Scientist: A phenylalanine sits on a loop of brain fatty acid-binding protein, beside the helices that make up much of our nanobody's site.

The target sequence is: MVDAFCATWKLTDSQNFDEYMKALGVGFATRQVGNVTKPTVIISQEGGKVVIRTQCTFKNTEINFQLGEEFEETSIDDRNCKSVVRLDGDKLIHVQKWDGKETNCTREIKDGKMVVTLTFGDIVAVRCYEKA

The starting nanobody is: EVQLLESGGGEVQPGGSLRLSCAASGFTFSLAIMSWYRQAPGKQREWVSHILPNGITLYAESVKGRFTISRDNAKNTLYLQMSSLRAEDTAVYYCARLKPFDRSDDFVWGQGTLVTVKP

In silico complex, binder last:
Amino acid sequence: MVDAFCATWKLTDSQNFDEYMKALGVGFATRQVGNVTKPTVIISQEGGKVVIRTQCTFKNTEINFQLGEEFEETSIDDRNCKSVVRLDGDKLIHVQKWDGKETNCTREIKDGKMVVTLTFGDIVAVRCYEKA
Amino acid sequence: EVQLLESGGGEVQPGGSLRLSCAASGFTFSLAIMSWYRQAPGKQREWVSHILPNGITLYAESVKGRFTISRDNAKNTLYLQMSSLRAEDTAVYYCARLKPFDRSDDFVWGQGTLVTVKP
């Protein structure tokens, strides 16, 4: 099931991401950079864990986790989170919690593309990736 | 220690051109997000332009088509080519480096170089 997500993905479309970053408290200059950056996301399975690497020109991040088990991460925008990633049917659901707040990153495969939906309160952003 | 030293400011007639330089040291320049800001008398500091390590450039609407940001990674130098200058471009121009991985925008600033466009 996670196998469908395991690939090298490049960002090809982004909608409402500025509002999502703004709601998270990301500063104006950093949001300008974020709005024009097209990350490469590499998802793999290594040693019984799922690994997600995000590569940008200014910053790379990596998380590794077992599905359903809480782990700690520092997000690319420098939040220290306690997170859980679960499979729900064909959706890979990543919840980050910090400072009494929560954001959801849901990944799903549609027509061979990875569609990432980011929610924070009433804010919804959608970012689409294609296989490299 | 990060240091940013601007030069190239001066007086110019409307419609004229100037090239600003910023000598940088104390960090890996080729991997940095570099910016120009300006501050006119009595106004808040305003963004002019960014250049990213991968060469992407961004401009404030007020300067698009007139200003060009560039970098020379071999010389650790940031440039701003200004053309078609107007009286409203009169300001102190600051070179800046965006500090990485801060939720708030946090810059290291140069001391600034004055550009005066004569009326």

Colleague: Every structure and binding outcome here is predicted by computer, and none is measured. Numbering is sequential along each chain, with no antibody scheme. That phenylalanine is target F58, which meets the binder's CDR1 and CDR3 loops. CDR2 lies against target Q32, V33 and V36, while CDR3 also reaches target G27 to T30 and D77 to R79.

Scientist: How would you describe the impact of P100V with F101G on binding?

Colleague: Positive, the prediction says, and this becomes the working design. In CDR3, proline has no steady contact, whereas valine rests against target V33 and F58. Glycine gives up the phenylalanine's contacts with target F58 and K59 but forms a backbone hydrogen bond with target D78. Binder D105 also stops packing against target F28. Either edit could supply the gain.

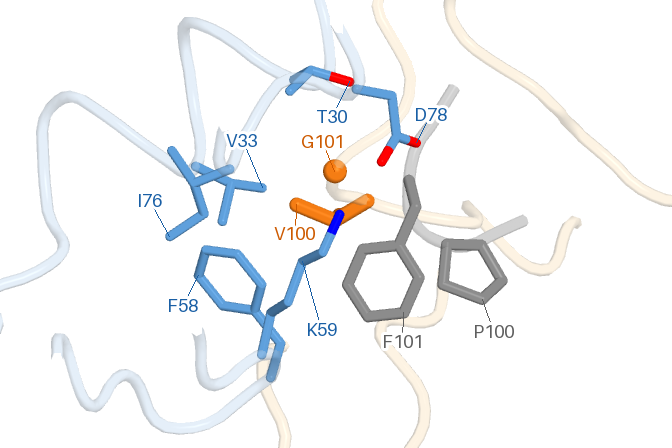
P100V and F101G near target V33, F58, K59 and D78, with old side chains gray, new ones orange and target residues blue. Only one of the repeated predictions is pictured each time, with dashes for its possible hydrogen bonds; the description keeps to bonds found in a majority of the models.

Scientist: Is L98Y with G101N better, worse or a tie?

Colleague: Far worse, as modelled. In the working design, binder L98 touches target A29 and binder G101 bonds to target D78. The variant has no reliable placement, so crowding by the larger side chains is only a guess.

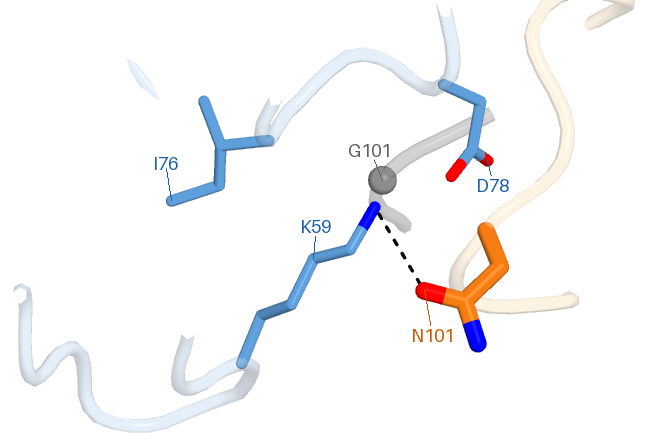
G101N beside target K59, I76 and D78.

Scientist: Does L58F raise binding?

Colleague: It doesn't; predicted binding drops sharply. This CDR2 leucine lies against Q32 and V36 on the target helix, and with phenylalanine no dependable complex emerges. Both are hydrophobic, so the ring's size or shape is the likely trouble.

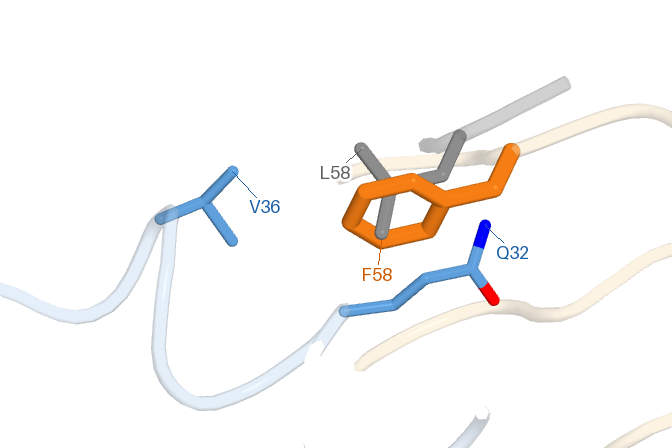
L58F beside target Q32 and V36.

Scientist: Which direction does binding move with R103H?

Colleague: Nowhere much in the prediction, so arginine stays. Histidine keeps this CDR3 position's hydrogen bonds to the backbone of target L24 and G27, and adds contact with G25. It loses the salt bridge to target D77, but also the like charge near target R79, and those effects may cancel.

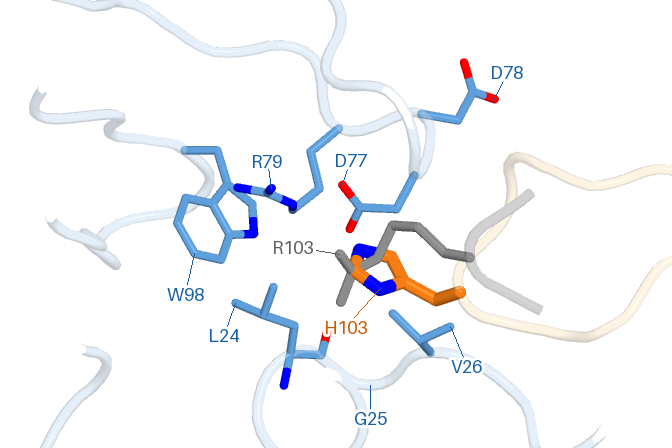
R103H among target L24, G25, D77 and R79.

Scientist: Is I33F with L52V worth it?

Colleague: Probably not; binding is predicted to fall steeply. Binder I33 in CDR1 contacts target V33 and F58, and binder L52 in CDR2 shares that valine. The variant cannot be placed with confidence. Enlarging one side chain while shortening the other may spoil a hydrophobic fit, though either alone could be responsible.

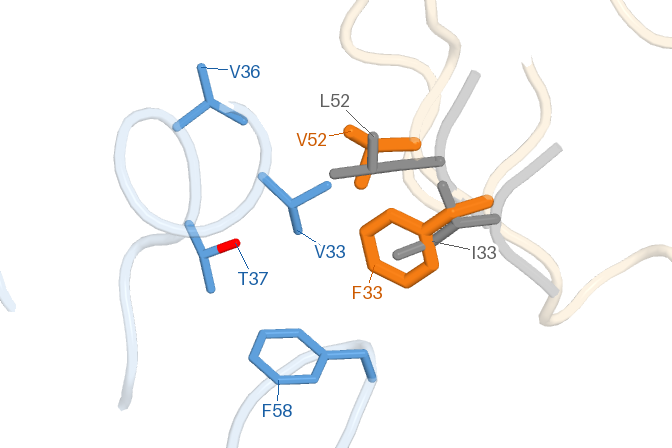
I33F and L52V near target V33, V36 and F58.

Scientist: What is the impact of L98D with D102L?

Colleague: Strongly negative, by prediction, with no trustworthy structure. In CDR3, D102L removes a negative charge near target D78, which sounds helpful, but L98D puts a charge where leucine meets target A29. Burying a carboxylate is costly, though this trial cannot separate the edits.

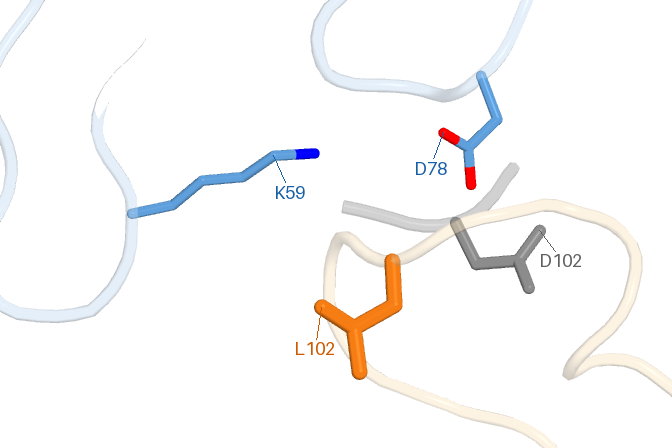
D102L beside target K59 and D78.

Scientist: Tag N54D as better, worse or a tie.

Colleague: Better, as computed, and it joins the working design. Asparagine and aspartate at this CDR2 position both rest against target T57. The edit adds a negative charge with little change in shape, and the contacts don't explain the gain.

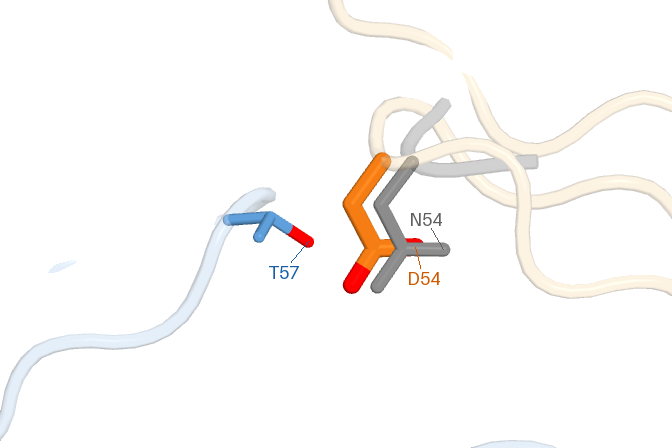
N54D beside target T57.

Scientist: Say whether L98D with G101L raises binding.

Colleague: It doesn't; expected binding is far lower, and the binder's placement is uncertain. The leucine against target A29 again becomes charged, while the glycine bonded to target D78 gains bulk and loses backbone freedom. Either could unsettle CDR3.

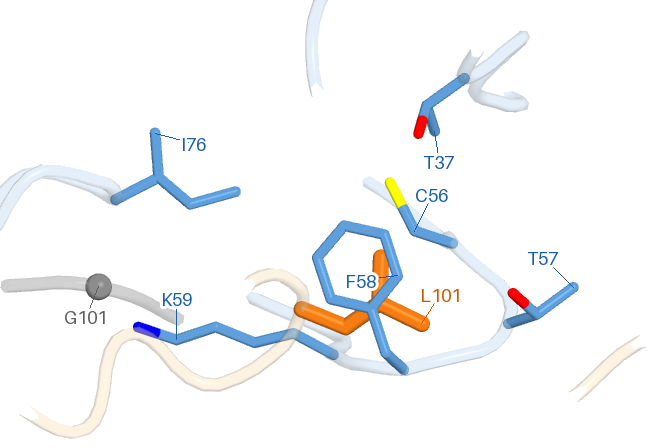
G101L, with the variant laid onto the earlier design's pose, near target T57, F58, K59 and I76.

Scientist: Which way does binding go with L31F, R103M and D105H?

Colleague: A long way downward, in the prediction. Binder D105 hydrogen-bonds to the backbone of target F28, A29 and T30, and to the T30 side chain. Aspartate suits the start of a helix, where backbone NH groups lack partners, while histidine holds no steady contact. Methionine touches target G25 but loses arginine's hydrogen bonds and salt bridge. Binder position 31 only grazes target F58 either way.

Elsewhere, binder G101 loses its bond to target D78, while binder W47 and H50 gain contacts with target F28 and A29, respectively. I suspect the lost polar bonds, without being able to blame one edit.

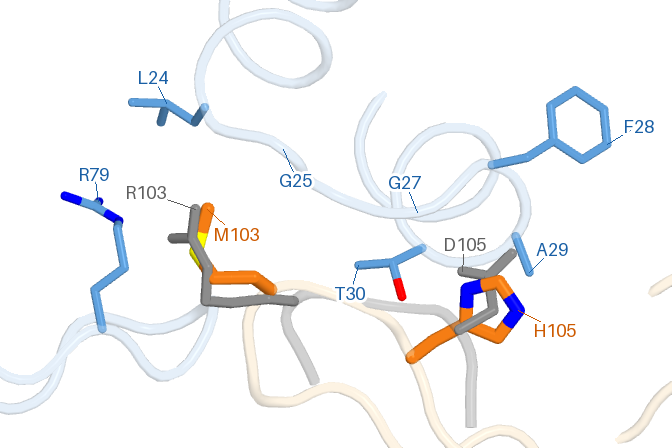
R103M and D105H near target L24, G27, F28, A29 and T30.

Scientist: What about L31T alone? Worth it?

Colleague: Not for binding; little change is expected, and leucine stays. Threonine at this CDR1 position brushes target T57 and F58, much as leucine brushes F58. The position seems too peripheral to matter much.

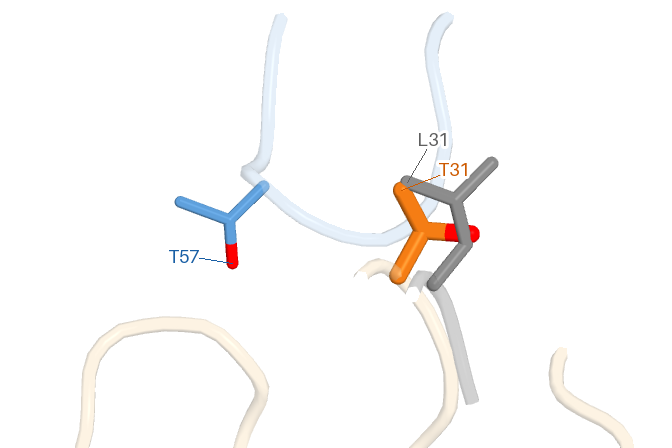
L31T beside target T57.

Scientist: How would you describe the effect of S104G?

Colleague: Negligible, as modelled, so it isn't kept. This CDR3 serine has no steady target contact, and glycine only skims target G27. Binder P53 gains contact with target T57, to no evident benefit.

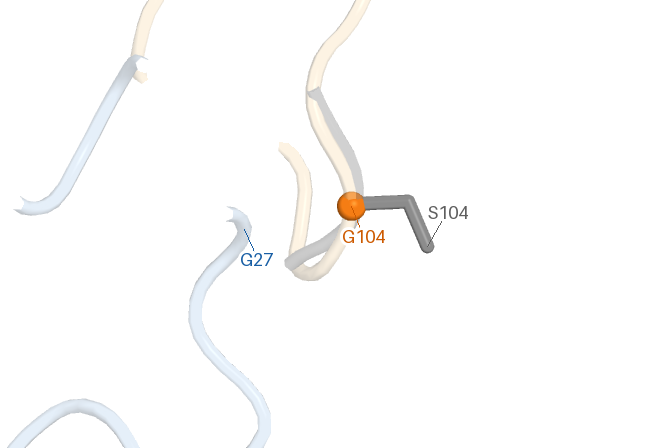
S104G beside target G27.

Scientist: Better, worse or a tie for D54S with R103A?

Colleague: Worse, by prediction. Serine keeps only a faint contact with target T57. Alanine loses arginine's hydrogen bonds to target L24 and G27 and its salt bridge to D77, leaving glancing contacts. Both shorter side chains loosen their hold, so both may contribute.

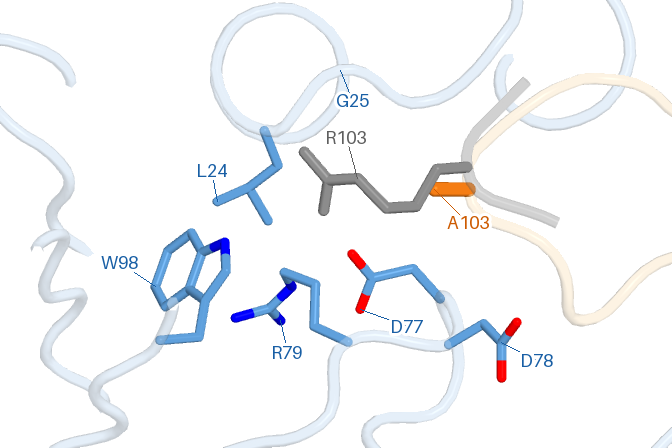
R103A among target L24, G25, D77, D78 and R79.

Scientist: Do H50Y and V100Y together raise binding?

Colleague: They don't; they lower it in the prediction. In CDR2, Y50 touches target A29 and Q32 but lacks histidine's hydrogen bond to Q32. In CDR3, Y100 keeps target F58 and adds K59. Meanwhile, framework residue W47 shifts from target Q32 to F28, and binder G101 loses its bond to target D78. The added packing apparently doesn't repay the lost bonds.

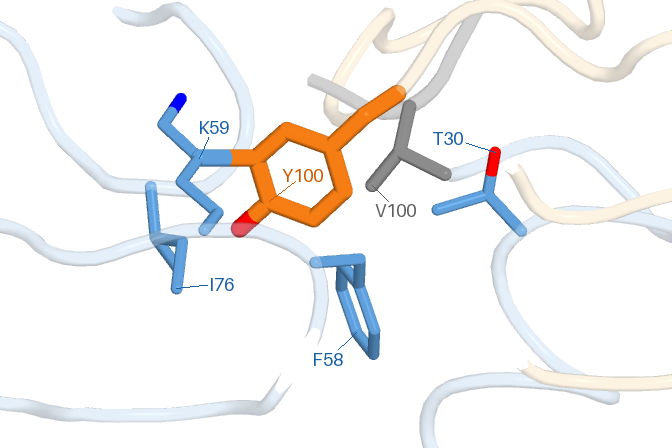
V100Y near target T30, F58, K59 and I76.

Scientist: Which direction does binding move with L31T, D102R and D106Y?

Colleague: Upward, as computed, and all three enter the working design. Binder T31 grazes target T57 and F58, and position 106 in CDR3 has no steady contact before or after. Position 102 lightly touches target D77 and D78 in both versions, so a positive charge may suit that acidic patch better.

That remains an inference. L31T alone is a tie, but the other edits are not separated. Binder P53 also gains target T57, G101 loses its bond to target D78, and R103 loses both its salt bridge to target D77 and its charge conflict with R79. The contacts give no clear explanation.

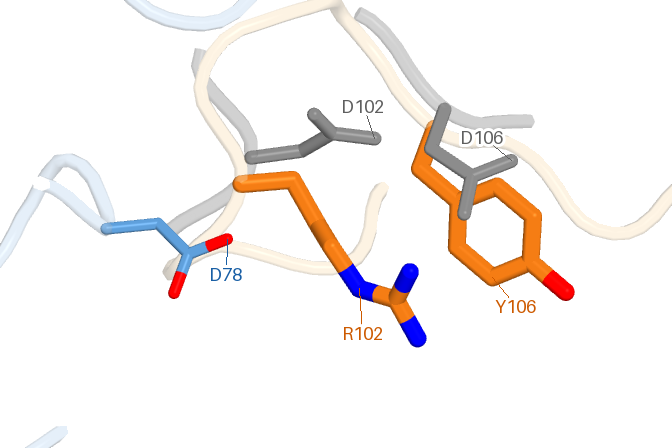
D102R and D106Y with target D78.

Scientist: Would L98F with G101F be worth it?

Colleague: Probably not; a large fall in binding is predicted. Binder F98 reaches target T30 and V33 as well as leucine's partner, A29. Binder F101 makes no steady contact where glycine skims target K59, I76 and D78, and binder P53 loses target T57. The rings may distort CDR3, so wider contact at one position is no guarantee of a better fit.

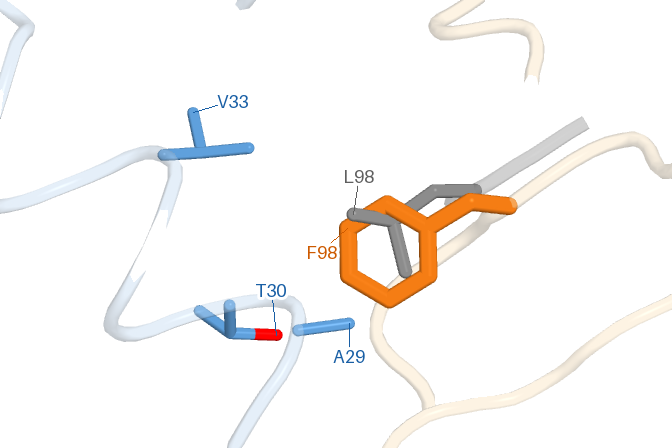
L98F beside target A29, T30 and V33.

Scientist: What impact does L98D have by itself?

Colleague: Strongly negative in the prediction, with no convincing complex. Replacing the leucine against target A29 is enough to do the damage, probably because this largely nonpolar patch cannot compensate aspartate for the water it must shed. That could also account for the earlier losses involving L98D, leaving D102L and G101L unjudged.

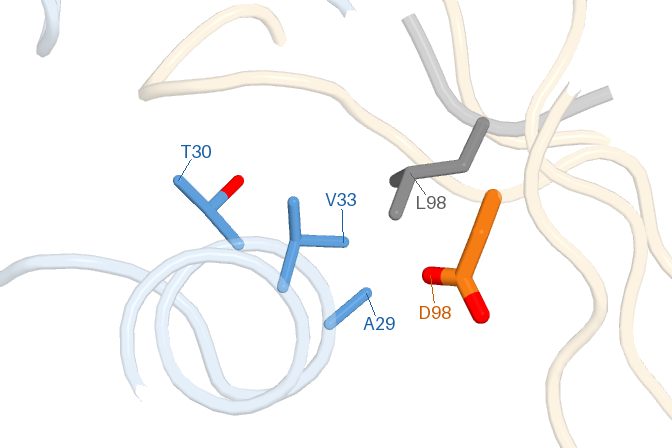
L98D beside target A29, T30 and V33.

Scientist: Which design is best overall?

Colleague: The one carrying L31T, N54D, P100V, F101G, D102R and D106Y. Its predicted binding is far better than the starting nanobody's, and its interface is modelled with confidence.

Its sequence is: EVQLLESGGGEVQPGGSLRLSCAASGFTFSTAIMSWYRQAPGKQREWVSHILPDGITLYAESVKGRFTISRDNAKNTLYLQMSSLRAEDTAVYYCARLKVGRRSDYFVWGQGTLVTVKP

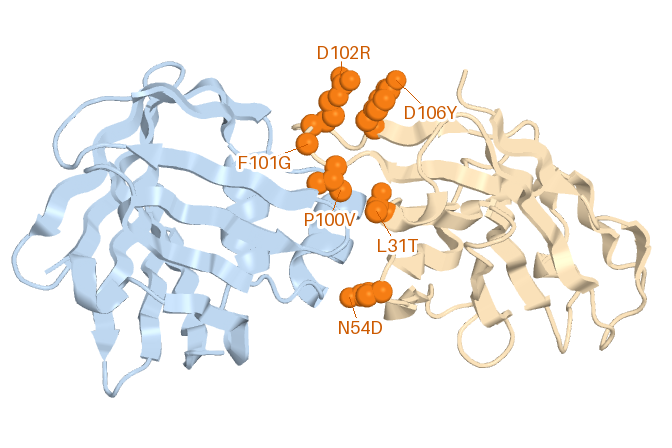
The whole final complex, with the target pale blue, the binder pale orange and side chains that differ from the start as orange spheres.

Scientist: So what does this target want from a binder?

Colleague: The predictions favor aliphatic side chains against the target's helix and F58 loop: binder L98 on target A29, L58 on target Q32 and V36, I33 and L52 on target V33, and V100 on target F58. Around them, the favored designs keep binder D105 bonded to the start of the helix and H50 bonded to target Q32. At binder position 103, arginine or histidine preserves the bonds to the target backbone, and at 54, aspartate beats asparagine. Glycine at 101 and arginine at 102 are favored too, though only as parts of combined edits.

The clearest things to avoid in the binder are aspartate at 98 and phenylalanine at 58, each predicted to be very costly alone. Large rings at 33, 50, 98, 100 or 101, alanine at 103 and histidine at 105 are suspect on the weaker evidence of combinations.